The binder covers a largely hydrophobic patch on an NADPH-dependent FMN reductase from Actinomycetes. This surface takes in the end of a helix, the neighbouring strands, and loop residues that include both ends of the target chain. The binder, a 92-residue minibinder, meets it mainly with strands of its own. No experimental data enter here: all structures and binding outcomes are computed predictions.

Target sequence: MITTVVAGNPKPASRTLDAATVVLERLTGRAPDHVVDVIDLGAGLLGWGDPAVSDAVRTVAGSDLVVVASPTFKATYTGVLKLFLDQFGTGDGLAGVVAVPLMLGAGPAHALAPEVFLKPVLVELGATVVAQPCT

Starting binder: RDRYRVERAVEDEDDGLDFSVVARSSSGDTVRALVIYLEEADSPDYDVELFFIYLEFDRSDRIIGPGLVRVRVRRDATAREIAEAFLDEINR

This is the structural model for those sequences.
């Protein structure tokens, strides 16, 4: 089983990354095989064909399990995370991947943010996404 | 007949978020679960609702079921009692 953490905080080495790592460790009993701290990809996220972005996309797409984590900015996930997710192919970019969406700071007003905003993107890319509690 | 039985139930150390469960069936399937969210309740029957995410694995370590369940407990429930309540929800 190959496991990856994706952290979409615009701050590198964030608490978002730490939380995603803990979640993945608790769900699998071991450390993640790969870490993608999306901000480290830098300007390569603007446009197409950057080798480091392509490598990161391949790493995530080759995983069996991915925790995809973001802080909650403006009711939803970050723009930097979306730039990374836009690099995957529609329908098959995450085919065969089980994805766990995680959003930090989603208080009661935004308790559905992973389900409403992050899950639909991951499903569009072909992932099997963990169902979200409603209340 | 493949009921899960608790192997490990741990209150999380200093994270503040996590209570975790590891359980195994007689066929060698495992489940690993984590509390990701809790709500206080104003009910005579329970004080807290715990929201677990979990993954089931077969004996080849393949993911055979992600899931999420709500578990209702008293605030004074022990780690073992919480783990058994979780398993009651998924063994059903």
């Amino acid at each position: 089983m190959i496991t990856t953490v994706v952290a979409g905080n615009p701050k590198p080495a964030s608490r978002t990354l730490d939380a995603a790592t803990v979640v993945l460790e608790r769900l699998t009993g071991r450390a993640p095989d790969h870490v993608v701290d999306v901000i480290d990809l830098g300007a390569g996220l603007l446009g197409w064909g950057d080798p480091a972005v392509s490598d990161a996309v391949r790493t995530v797409a080759g995983s069996d399990l991915v925790v995809v984590a973001s802080p909650t900015f403006k009711a939803t996930y970050t723009g930097v995370l979306k730039l990374f997710l836009d690099q995957f192919g529609t329908g098959d970019g995450l085919a065969g991947v089980v994805a766990v969406p995680l959003m930090l700071g989603a208080g009661p007003a935004h308790a559905l943010a992973p389900e409403v905003f992050l899950k639909p993107v991951l499903v569009e890319l072909g992932a099997t996404v963990v169902a979200q509690p409603c209340t | 007949r493949d009921r899960y039985r608790v192997e490990r139930a741990v209150e999380d150390e200093d994270d503040g978020l996590d209570f975790s469960v590891v359980a195994r069936s007689s066929s060698g399937d495992t489940v690993r679960a984590l509390v990701i969210y809790l709500e206080e309740a104003d009910s005579p029957d329970y004080d807290v609702e715990l929201f677990f995410i979990y993954l089931e694995f077969d004996r080849s370590d393949r993911i055979i079921g992600p899931g999420l369940v709500r578990v209702r407990v008293r605030r004074d429930a022990t780690a073992r009692e919480i783990a058994e309540a979780f398993l009651d929800e998924i063994n059903r």

At the start, the binder's R32 and L34 lie along the target helix, which carries V23, R26, L27 and T28, and binder D12 forms a salt bridge with target R26. Binder I53, L55, F57 and I63 together cover target M1, L27, L65, V98 and V130. Binder F51, P66 and L68 meet the target's end segment, V130 to P133. All substitutions are in the binder, and each mutant is built on, and compared with, the best design so far.

The mutant with R32Y and E49T ranks far worse. Binder R32, on the third strand, originally rests against target L27 and T28, while E49 has no steady partner. The model cannot place the mutant reliably, so there are no new contacts to interpret, and the starting design stays.

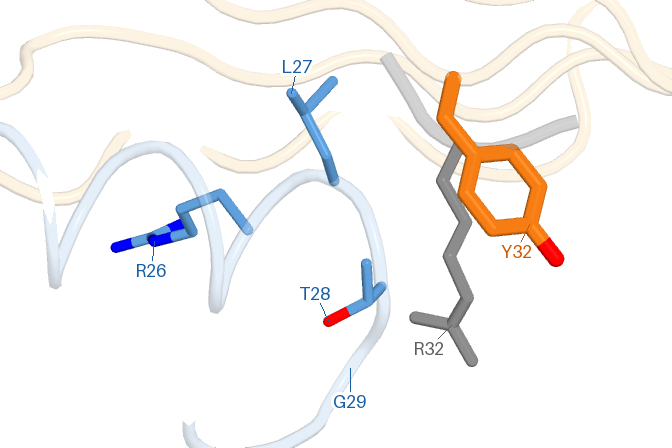
R32Y beside target R26, L27, T28 and G29, with the old side chain in gray, the new one in orange and target residues in blue. Only one of the repeated predictions is pictured each time, with dashes for its possible hydrogen bonds; the text counts only contacts that most of the models share.

With D12N and P66H, the design is far more likely to bind, by the model. The binder's loop residue N12 still touches target R26 but gives up the salt bridge. On the fifth strand, H66 keeps proline's contact with target V130 and also reaches T128. Histidine offers a longer side chain and restores a backbone NH, which may suit a strand better, though either substitution could account for the gain. Both are carried forward.

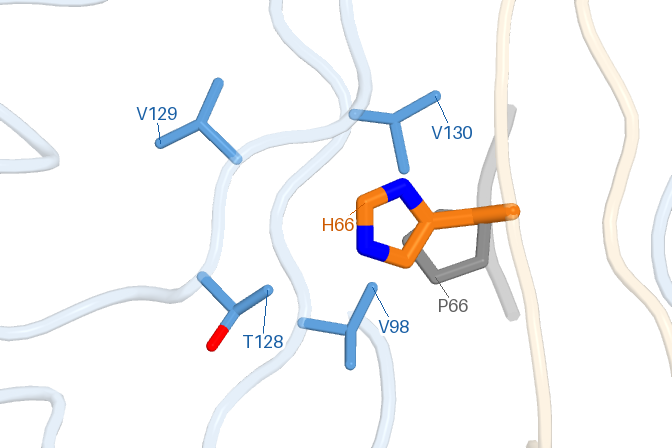
P66H with target V98, T128, V129 and V130.

D15N together with R32Q ranks far worse. Binder position 15 lies in a loop and has no steady target contact in either form, and Q32 touches target L27 and T28 just as arginine does. Arginine's charge or length may matter, but the contacts do not explain the drop.

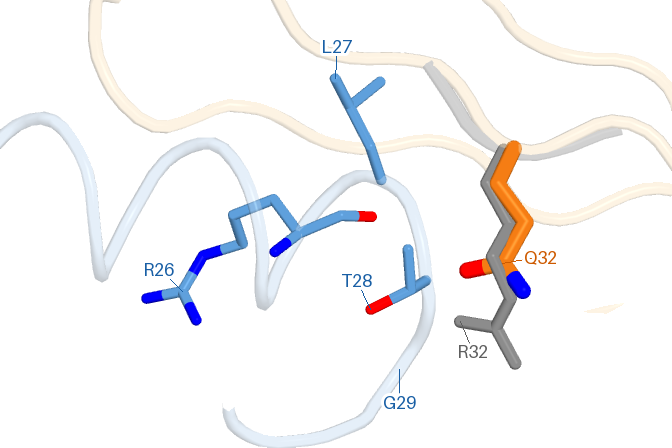
R32Q near target R26, L27, T28 and G29.

Combining F57I and L68I gives a mutant that ranks better. Binder I57 takes over the contact with target M1. I68 stays against target A131 and Q132, lets go of P133, and gains a backbone-to-backbone hydrogen bond with A131. Isoleucine is β-branched and favors strand geometry, which could help at both positions. Elsewhere, binder R32 reaches target G29, I53 reaches V100, and D61 hydrogen-bonds to the backbone of M1, while H66 loses T128. The pair joins the best design so far.

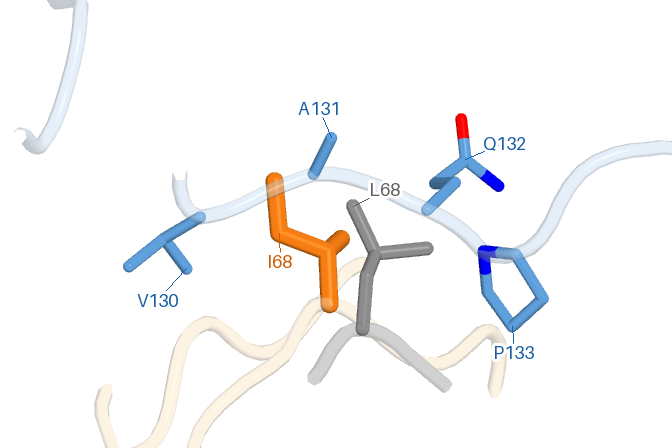
L68I alongside target V130, A131, Q132 and P133.

S43D with I53V ranks about the same. On the binder's fourth strand, I53 spans target L27, V100 and V130, whereas valine, one carbon shorter, holds only L27. Loop position 43 has no steady partner before or after. The extra reach of isoleucine seems dispensable, but the mutant offers no gain and is not kept.

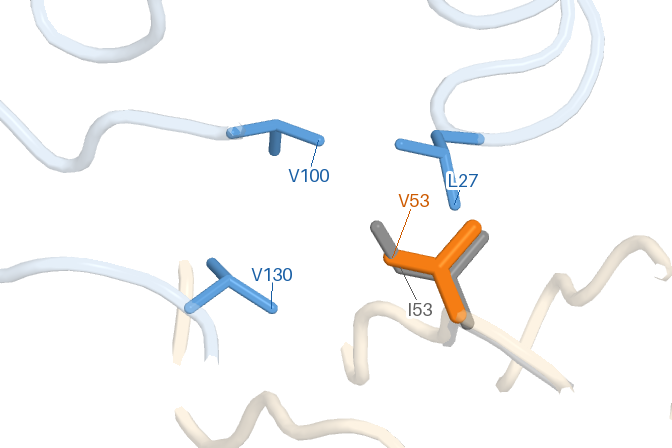
I53V facing target L27, V100 and V130.

I68V and R70L leave the design about as likely to bind, by the model, and are not adopted. Binder V68 still rests on target A131 and Q132, though without the backbone hydrogen bond, and neither R70 nor L70 engages the target. A smaller β-branched residue appears acceptable at 68, which suggests that the hydrogen bond is not essential.

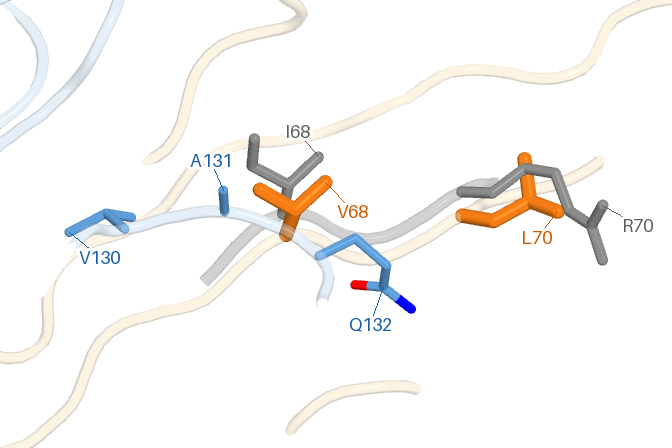
I68V and R70L, shown with target V130, A131 and Q132.

The pair R32T and L55A ranks far worse. Where binder R32 runs along target L27, T28 and G29, threonine reaches only L27. On the fourth strand, L55 sits against that same target leucine, and alanine merely grazes it. Shortening both side chains probably leaves the end of the target helix poorly covered.

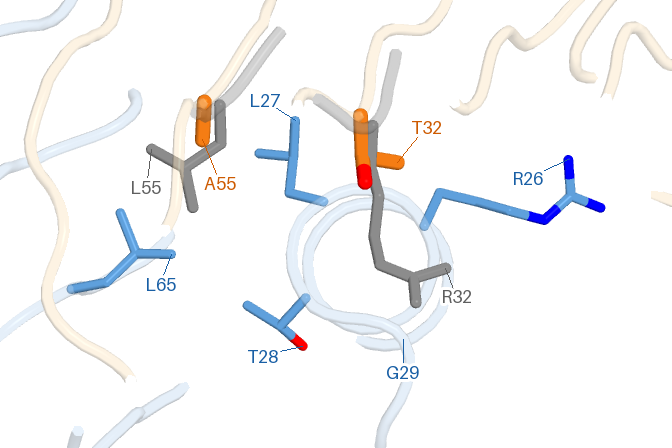
R32T and L55A around target R26, L27, T28, G29 and L65.

A mutant carrying R32Y and I63L ranks worse. Binder Y32 keeps arginine's contacts with target L27, T28 and G29. In the binder's loop, I63 touches target M1, L65 and V98, but leucine retains only V98. Binder I57 also picks up target T28, and L34 loses L27. Leucine is as large as isoleucine but branches differently, so a poorer fit at 63 is plausible, as is a cost from losing the arginine.

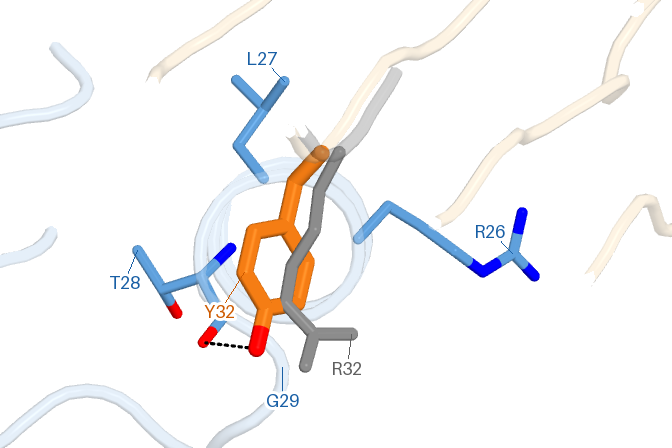
R32Y set against target R26, L27, T28 and G29.

L55N plus G67W makes binding far less likely, by the model. Binder N55 trades leucine's hydrophobic contact with target L27 for a hydrogen bond to its backbone. On the fifth strand, G67 brushes target V130 and A131, and the much larger tryptophan only brushes V130. Binder L17 gains target V22, but I53 loses L27, I63 loses V98 and Y37 loses A111. A polar amide on a greasy patch, added bulk at 67, or both may be unsettling the fit.

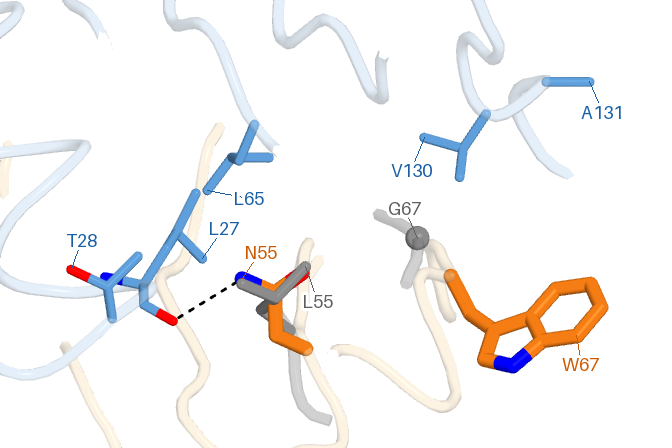
L55N and G67W with target L27, T28, L65, V130 and A131.

When D61M accompanies G67W, the design ranks far worse. The binder's loop residue D61 touches target M1, hydrogen-bonds to its backbone and forms a salt bridge with target R30. Methionine keeps the touch but has no carboxylate for the polar interactions. Binder W67 now lies on target P133, and N12 gains a hydrogen bond to R26, yet these evidently do not offset what the pair costs.

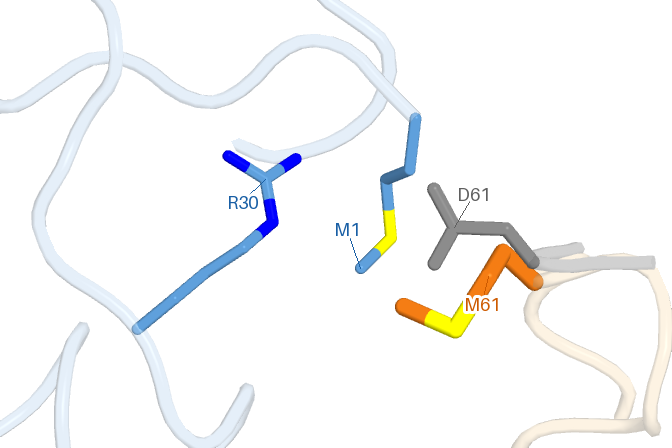
D61M next to target M1 and R30.

Y37L with I53V ranks no differently to speak of, and is set aside. On the binder's third strand, Y37 touches target A111, which leucine does not steadily reach. V53 again keeps target L27 while losing V100 and V130. Those lost contacts appear to contribute little.

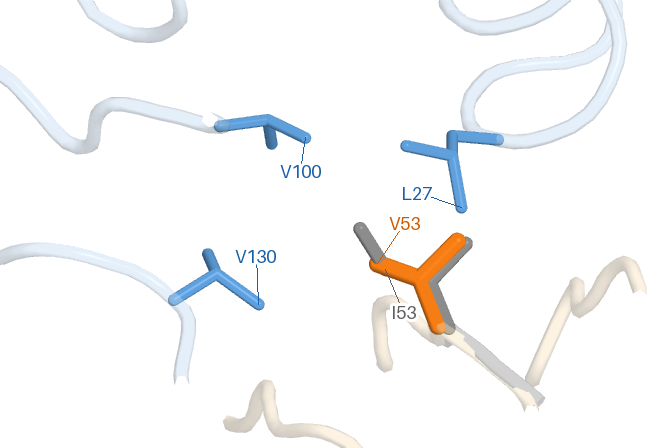
I53V and the target residues L27, V100 and V130.

The R32F and D61L mutant is far less likely to bind, by the model. Its position on the target is too uncertain to read contacts from. Hydrophobic side chains replace both the binder arginine along target L27 to G29 and the aspartate paired with target R30. Losing these charged groups may be the problem, though their effects cannot be separated.

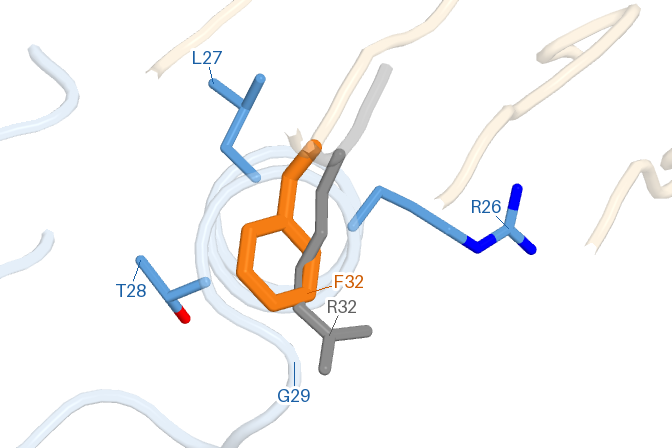
R32F near target R26, L27, T28 and G29.

R32T paired with Y54E ranks far worse. Binder T32 hydrogen-bonds to the backbone of target L27 instead of lying along L27, T28 and G29. Y54 only skims target L27, and glutamate has no steady contact. The binder shifts on the target, with L34 leaving target L27 and Y37 leaving A111. As with N55, a new bond to this backbone does not rescue a mutant that loses side-chain coverage.

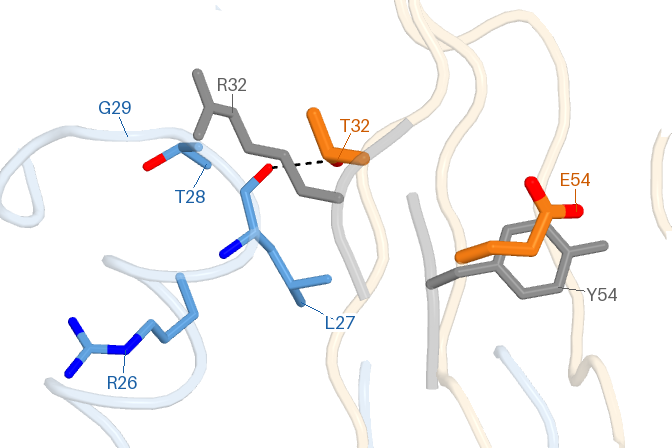
R32T and Y54E with target R26, L27, T28 and G29.

Introducing G67I and I68V gives a far worse rank. Binder I67 lacks even glycine's light contact with target V130 and A131. V68 keeps target A131 and Q132 without the hydrogen bond, and binder I57 loses target M1. Since I68V was tolerated alongside R70L, G67I is the likelier cause. Together with the tryptophan mutants, this suggests that a large side chain at 67 disturbs how the strand lies against the target.

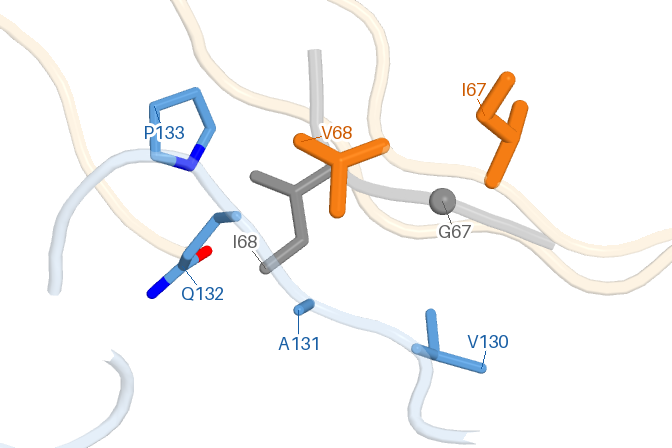
I68V and G67I beside target V130, A131, Q132 and P133.

With R32H and D61E, the model finds binding less likely. Binder H32 reaches only target L27, leaving T28 and G29. E61 keeps the negative charge but makes only glancing contact with target M1 and R30, without the hydrogen bond or salt bridge. Binder I57 loses target M1, and H66 loses V98. Charge alone may not suffice at 61, where aspartate's shorter length seems to place the carboxylate well.

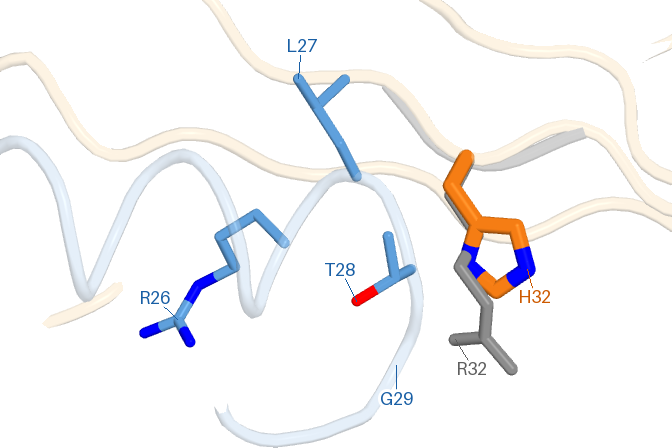
R32H against target R26, L27, T28 and G29.

F51H and L55Q together rank far worse. In the best design so far, these fourth-strand binder residues rest on target Q132 and L27 respectively, but the mutant has no dependable modelled placement. Both substitutions make a hydrophobic contact more polar. The result fits a need for a sizeable nonpolar residue at 55, though F51H may contribute.

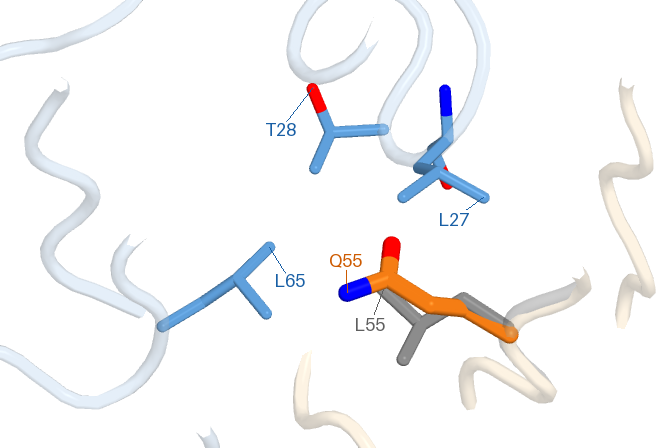
L55Q with target L27, T28 and L65, the mutant laid onto the earlier design's pose.

For L34I with Y37M, the rank is essentially unchanged. Binder I34 keeps target V23 and R26 but loses L27, M37 preserves the contact with target A111, and binder H66 loses V98. Both positions seem to accept another hydrophobic side chain, and the best design so far stays as it is.

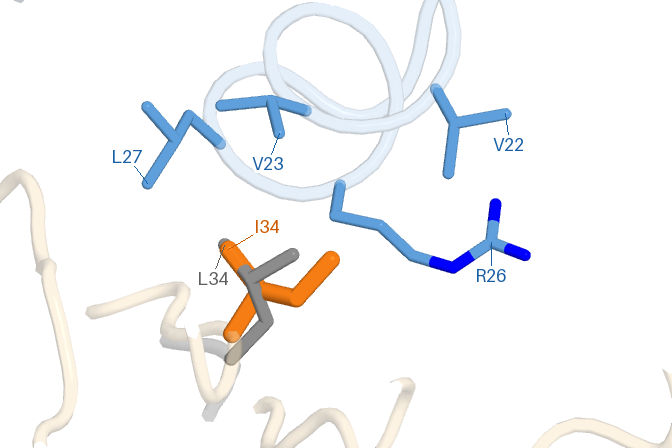
L34I beside target V22, V23, R26 and L27.

The mutant with D2E and I82A ranks better, and both are kept. Position 2 is in a loop at the binder's start and position 82 is in its helix, and neither has a steady target contact before or after. The contacts do not explain the gain, which might arise through the binder's own fold.

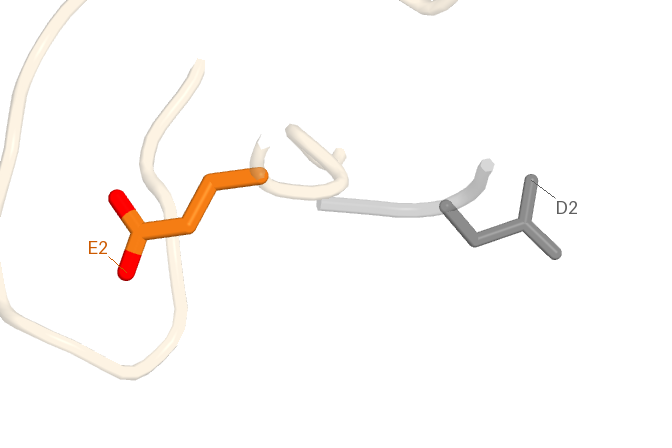
D2E, with the old binder laid onto the new pose and no target residue close enough to draw.

That mutant is the best design overall. It carries D2E, D12N, F57I, P66H, L68I and I82A, ranks far better than the start, and has a confidently predicted interface.

Final binder: RERYRVERAVENEDDGLDFSVVARSSSGDTVRALVIYLEEADSPDYDVELFFIYLEIDRSDRIIGHGIVRVRVRRDATAREAAEAFLDEINR

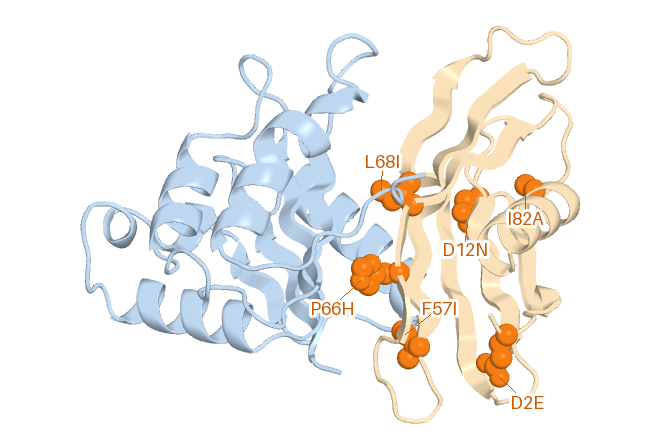
The whole final complex, with the target in pale blue, the binder in pale orange and side chains that differ from the start as orange spheres.

On this target, the predictions favor hydrophobic coverage of V23, L27, L65, V98 and V130, with charged residues at the rim. Because substitutions came in pairs, preferences at single positions are inferences. The binder's central contacts come from leucine at 55 against target L27 and L65, isoleucine at 63 against M1, L65 and V98, and branched hydrophobic residues at 34, 36 and 53. Isoleucine is tolerated at 34 and valine at 53. At the rim, the model favors binder R32 along target L27 to G29, and D61 by target M1 and R30, as every mutant replacing either ranks worse.

Along the target's end segment, the favored binder has F51, H66, glycine at 67 and a β-branched residue at 68. It also has I57 at target M1 and N12 at R26, where a salt bridge appears unnecessary. The predictions argue against small or polar residues at binder position 55, bulk at 67, and exchanging R32 or D61, even for a close chemical relative.